Interviewer: The target is a bacterial VOC domain-containing protein.

Target sequence: MPSFSHLELNVTDLDRSIDFYLSALSPLGFVLADSERGQYARLTNGRDAVLILCPVAEAYRDRPYHRKAVGLSHLAFGVESHERVDEMIAHLAQLGIPLLGEGKISSDYRRGYCTIAFEDPDRIMIEIVHHDPHYFAVLL

Starting antibody Fv: VH: QVQLVQSGAEVKKPGASVKVSCKASGYTFTDYDIVWVRQAPGQGLEWMGDLDPDRDLVFYSENFKGRVTMTRDTSTSTVYMELSSLRSEDTAVYYCAREGPKGRALDHWGQGTLVTVSS VL: DIQMTQSPSSLSASVGDRVTITCQASQDIYKILSWYQQKPGKAPKLLIYYTDKLEDGVPSRFSGSGSGQDYTLTISSLQPEDFATYYCLQSTQHPLTFGQGTKLEIK

Designer: All structures and outcomes here are computed, and none is measured by experiment.

Interviewer: Numbering each chain sequentially, with H: for heavy, L: for light and no prefix for the target, what does H:Val58His + H:Pro101Thr + H:Arg104Tyr do?

Designer: Predicted binding is stronger, and this becomes the template for further changes. In CDR-H3, H:Arg104 sits near the likewise positive Arg67 and Arg123. Tyrosine removes that charge, keeps the hydrogen bond to the Tyr65 backbone and lies against His66 and Arg123. Nearby, H:Thr101 gives up proline's faint contact with His66, while H:His58 in CDR-H2 preserves the backbone pairing with Gly101. Reduced repulsion is a plausible explanation, but the changes share the credit.

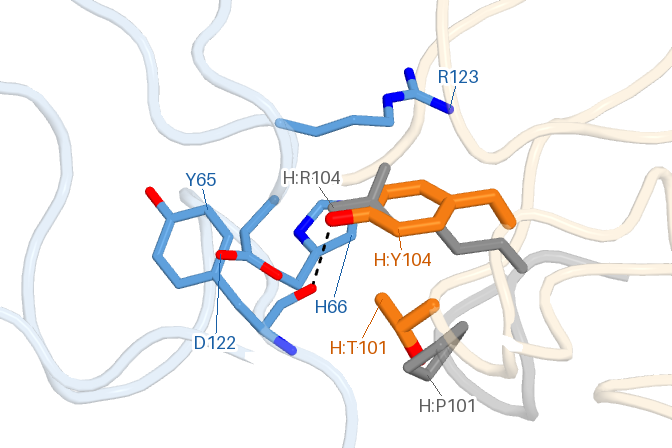
H:Arg104Tyr and H:Pro101Thr near Tyr65, His66 and Arg123, with old side chains gray, new ones orange and target residues blue. Here and below, any dashes link polar atoms that lie close in one sampled model; the text goes by what most predictions agree on, which may be fewer bonds.

Interviewer: What about H:Tyr104Glu?

Designer: It is far less likely to bind, by the model, which finds no reliable placement. Glutamate might seem suited to these basic surroundings, but the ring against His66 and Arg123 probably offers more than an opposite charge does.

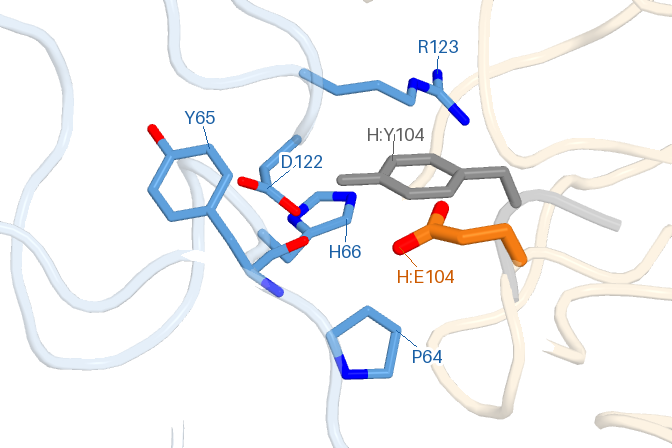
H:Tyr104Glu with Tyr65, His66 and Arg123.

Interviewer: And H:Tyr32Phe + L:Tyr50Met + L:Thr92Ser?

Designer: That is superior by the score and becomes the template. In CDR-L2, L:Met50 loses tyrosine's hydrogen bond to the Arg61 backbone but rests on Pro64 as well as Asp62. A flexible, nonpolar side chain may suit that proline. H:Phe32 in CDR-H1 still only grazes Lys68, and L:Ser92 in CDR-L3 stays peripheral. No single change is isolated.

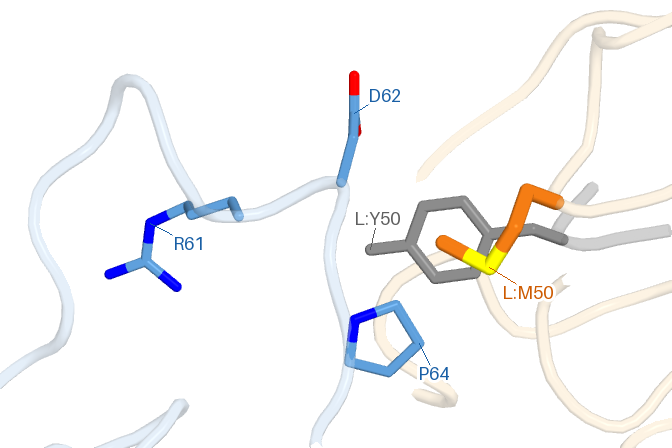
L:Tyr50Met with Arg61, Asp62 and Pro64.

Interviewer: How does H:Phe59Tyr + H:Tyr104Ile + L:Tyr30His fare?

Designer: Predicted binding is much weaker. H:Ile104 touches Pro64 but loses tyrosine's contacts with Tyr65, His66 and Arg123, which I suspect is the main cost. In CDR-H2, H:Tyr59 gains a hydrogen bond to the Glu119 backbone and leaves Leu99. In CDR-L1, L:His30 hydrogen-bonds to Arg16 instead of Asp13.

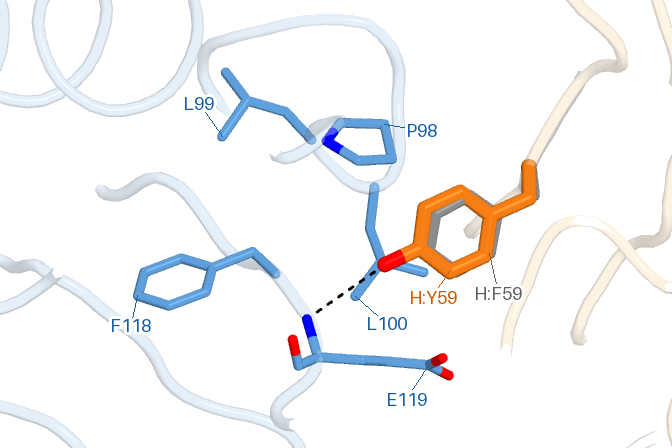
H:Phe59Tyr with Pro98, Leu99, Leu100 and Glu119.

Interviewer: What follows from H:Asp33Pro + H:Leu57Met + H:Glu99Lys?

Designer: The variant is far inferior by the score, with no trustworthy pose. In the template, H:Asp33 in CDR-H1 forms salt bridges with Arg67 and Lys68, H:Glu99 in CDR-H3 pairs with Arg123, and H:Leu57 in CDR-H2 lies against Leu100 and Met125. Removing one acid and reversing another probably suits this positive surface badly, though methionine's part is unknown.

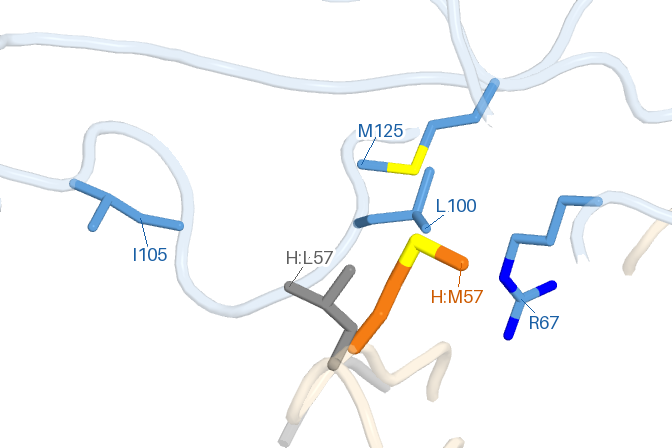
H:Leu57Met near Leu100, Ile105 and Met125, with the variant laid onto the template's pose.

Interviewer: What happens with H:Thr30Ala + H:Phe59Ala + L:Ser92Tyr?

Designer: By the model, it is less likely to bind. H:Ala59 hardly reaches Leu100, where phenylalanine covers Pro98, Leu99, Leu100 and Glu119. H:Ala30 in CDR-H1 keeps its backbone hydrogen bond to Lys68. L:Tyr92 gains packing and hydrogen bonds at Thr12 and Arg16, but L:Tyr30 stops packing against Asp13 and Arg16. The uncovered hydrophobic patch and competition between the tyrosines could each contribute.

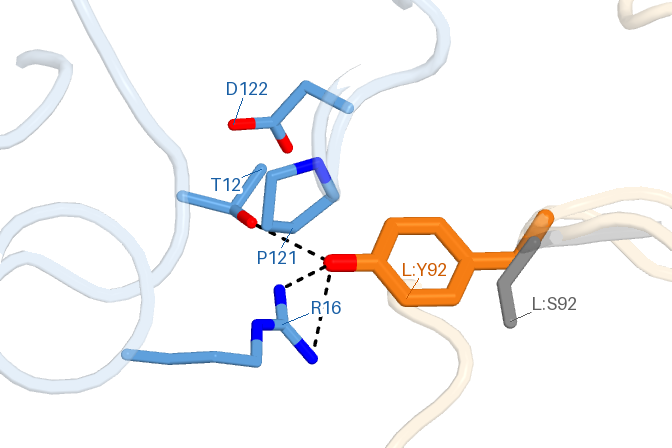
L:Ser92Tyr with Thr12, Arg16 and Pro121.

Interviewer: And H:Asp52Ser alone?

Designer: Predicted binding weakens. This CDR-H2 aspartate forms salt bridges with Arg67 and Lys68, whereas serine only hydrogen-bonds to Arg67. H:Asp54 takes up those bridges, but H:Asp33 loses Arg67 and H:Arg55 loses His74. A small neutral side chain apparently offers too little in return for the charge.

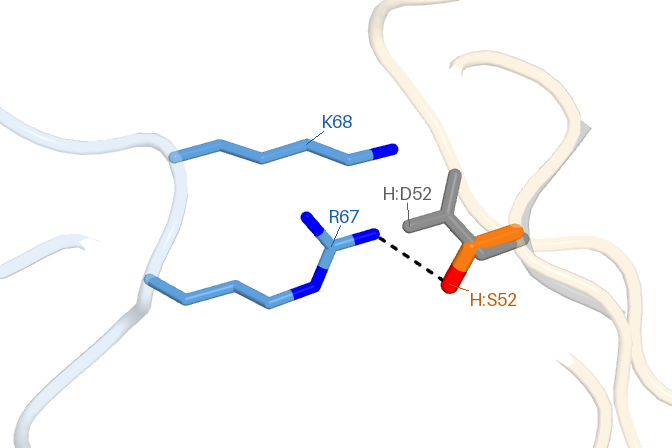
H:Asp52Ser with Arg67 and Lys68.

Interviewer: What does H:Asp31Gly + L:Tyr30Glu + L:Ser91Arg give?

Designer: A design much less likely to bind, by the model. In CDR-L3, L:Ser91 hydrogen-bonds to Arg123 through its backbone, and arginine replaces that with a positive charge close by, presumably repulsive. L:Glu30 gains a salt bridge with Arg16 but loses the ring's packing on Asp13 and Arg16. Position H:31 in CDR-H1 just brushes Lys68 either way. The blame cannot be divided.

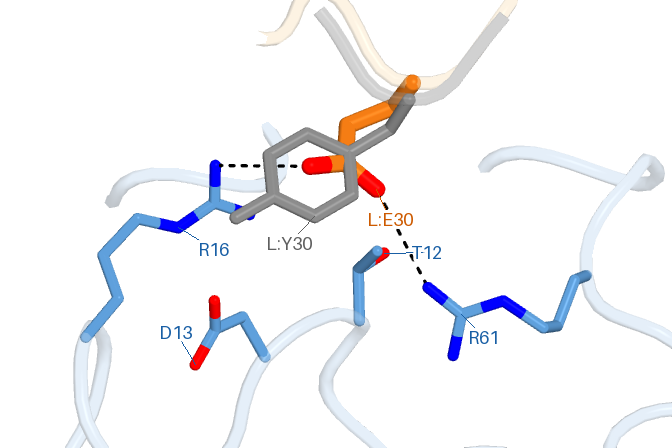
L:Tyr30Glu with Thr12, Asp13 and Arg16.

Interviewer: How about L:His94Leu?

Designer: It is about level by the score, so the template keeps histidine. This CDR-L3 residue trades a hydrogen bond to Glu119 for packing against Glu119 and Arg123. The stems of charged side chains can support nonpolar contact, which may balance the loss.

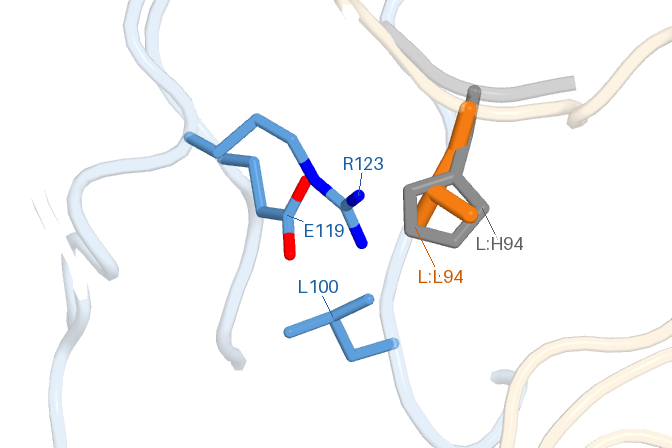
L:His94Leu with Leu100, Glu119 and Arg123.

Interviewer: What does H:Asp52Tyr do?

Designer: Predicted binding is essentially unchanged, and aspartate stays. Tyrosine gives up the salt bridges to Arg67 and Lys68, but lies against Arg67, Leu100 and Met125 and hydrogen-bonds to Glu119 and Arg123. H:Asp50 and H:Asp54 also pair with Arg123 and Arg67, respectively. Unlike serine, it seems large enough to make up for the charge.

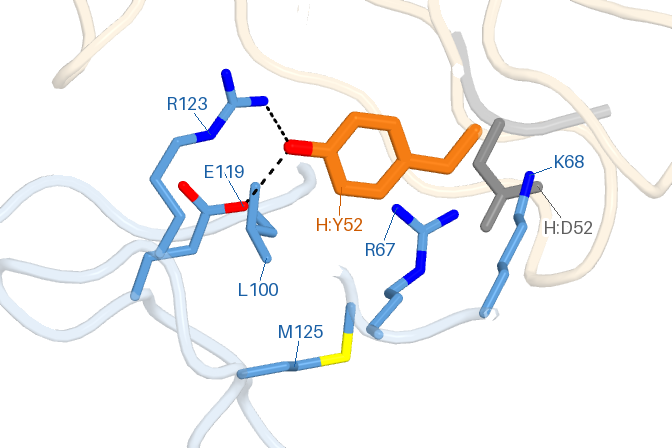
H:Asp52Tyr with Arg67, Lys68, Leu100, Glu119, Arg123 and Met125.

Interviewer: And L:Leu96Ser?

Designer: This is more likely to bind, by the model, and becomes the template. The CDR-L3 leucine only skims Arg123, and serine has no lasting target contact. Elsewhere, H:Arg55 settles against Met125, though close to Arg67, and H:Leu57 reaches Ile105. H:Phe59 leaves Glu119, and H:Glu99 loses its bridge to Arg123. These mixed shifts do not clearly explain the gain.

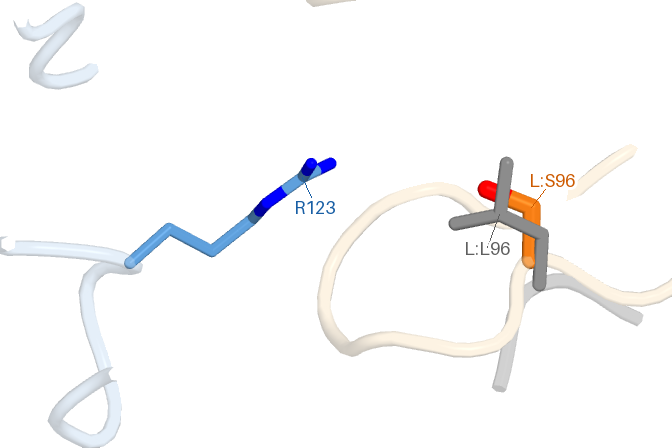
L:Leu96Ser with Arg123.

Interviewer: What comes of H:Gly103Asn + L:Asp28Tyr + L:Tyr30Ile?

Designer: By the score, it is greatly inferior. In CDR-H3, H:Asn103 presses on Pro64, which glycine scarcely meets, and neighboring H:Tyr104 loses its hydrogen bond to Tyr65. In CDR-L1, L:Tyr28 newly reaches Arg16, while L:Ile30 keeps Thr12 and adds Asp122 but abandons Asp13 and Arg16. Either disturbed loop could be responsible.

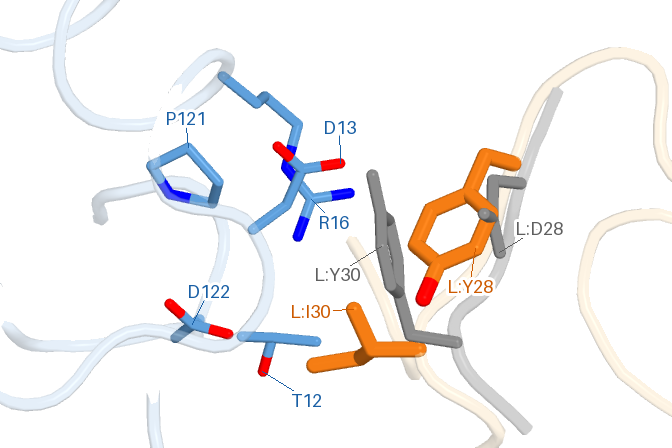
L:Tyr30Ile and L:Asp28Tyr with Thr12, Asp13, Arg16 and Asp122.

Interviewer: What about L:Tyr30His by itself?

Designer: It is about as likely to bind, by the model, so tyrosine stays. Histidine still covers Thr12 and Asp13, and its hydrogen bond goes to Arg16 instead of Asp13. Either polar ring seems adequate, which suggests that the earlier loss with H:Phe59Tyr + H:Tyr104Ile + L:Tyr30His comes mainly from the heavy chain.

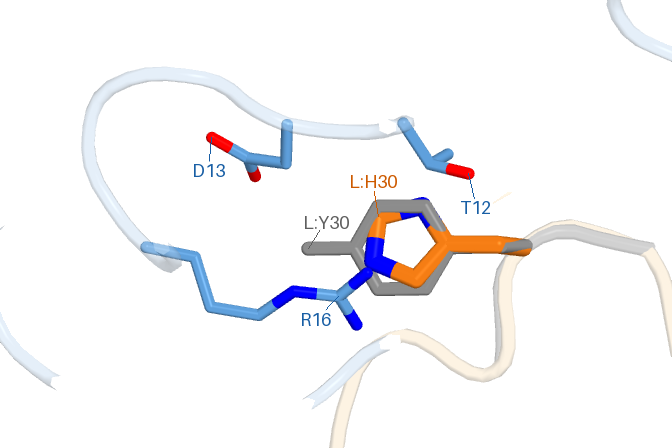
L:Tyr30His with Thr12, Asp13 and Arg16.

Interviewer: And L:Asp28Ser?

Designer: Predicted binding stays about the same, and so does the template. Neither side chain holds a steady contact with the target, so there is probably little to gain or lose.

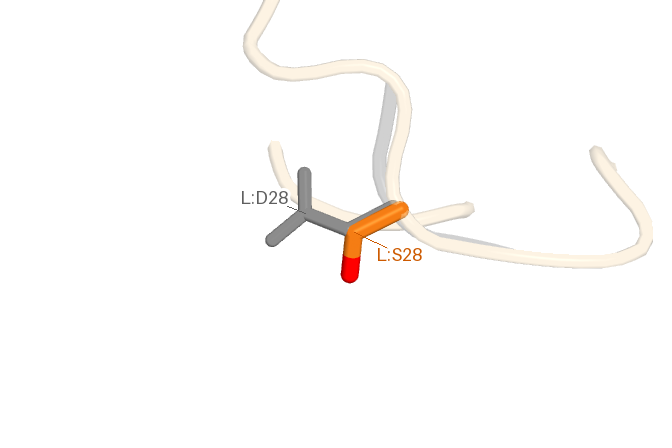
L:Asp28Ser, with no target residue close enough to be drawn.

Interviewer: How does H:Tyr104Phe + L:Asp28Glu + L:Lys53Arg compare?

Designer: It is inferior by the score. H:Phe104 still lies against His66 and Arg123 but has no hydroxyl, and the hydrogen bond to Tyr65 disappears. In CDR-L2, L:Arg53 keeps lysine's salt bridge with Asp62 without its packing, and L:Glu28 stays clear of the target. H:Leu57 also loses Met125. I suspect the missing hydroxyl, though it is not isolated.

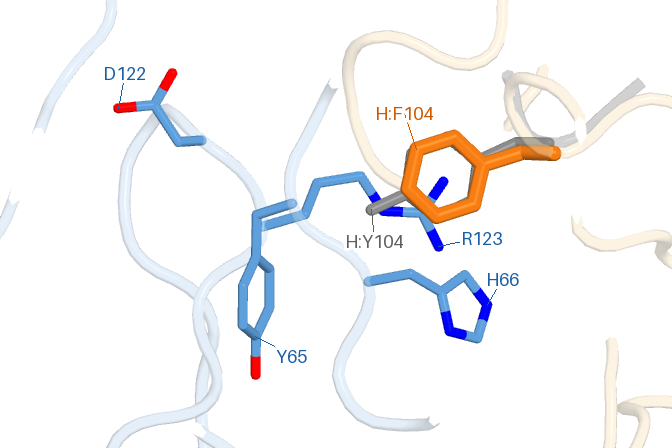
H:Tyr104Phe with Tyr65, His66 and Arg123.

Interviewer: Which design is best overall?

Designer: The template from the L:Leu96Ser step. It carries H:Tyr32Phe + H:Val58His + H:Pro101Thr + H:Arg104Tyr + L:Tyr50Met + L:Thr92Ser + L:Leu96Ser. Its modeled interface is confident, and predicted binding is much stronger than at the start.

Final sequence: VH: QVQLVQSGAEVKKPGASVKVSCKASGYTFTDFDIVWVRQAPGQGLEWMGDLDPDRDLHFYSENFKGRVTMTRDTSTSTVYMELSSLRSEDTAVYYCAREGTKGYALDHWGQGTLVTVSS VL: DIQMTQSPSSLSASVGDRVTITCQASQDIYKILSWYQQKPGKAPKLLIYMTDKLEDGVPSRFSGSGSGQDYTLTISSLQPEDFATYYCLQSSQHPSTFGQGTKLEIK

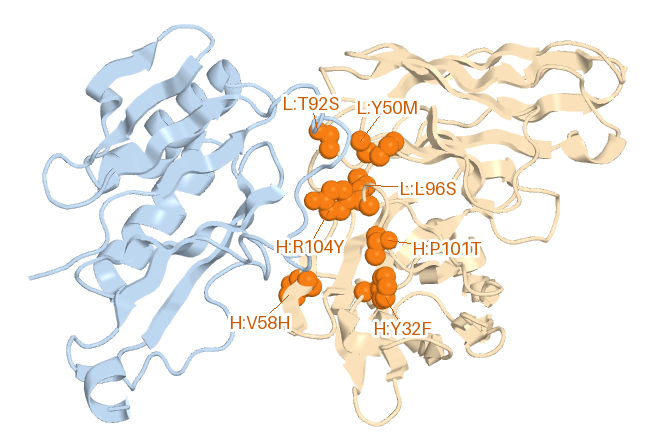
The whole final complex, with the target pale blue, the binder pale orange and side chains that differ from the start as orange spheres.

Interviewer: So what does this target want from a binder?

Designer: The predictions favor tyrosine at H:104, an uncharged ring against His66 and Arg123 that also hydrogen-bonds to the Tyr65 backbone. They favor acids at H:33 and H:52 facing Arg67 and Lys68, although tyrosine can stand in at H:52. Hydrophobic side chains at H:57 and H:59 cover the patch around Pro98, Leu100, Ile105 and Met125, while H:58 pairs its backbone with Gly101.

On the light chain, they favor a polar ring at L:30 over Thr12 and Asp13, methionine at L:50 against Pro64, and lysine at L:53 beside Asp62. Serine is favored over leucine at L:96, and L:94 accepts histidine or leucine.

The clearest things to avoid are glutamate at H:104 and serine at H:52. The combined steps also argue, less certainly, against adding positive charge near Arg123, shrinking H:59, enlarging H:103 or removing the ring at L:30.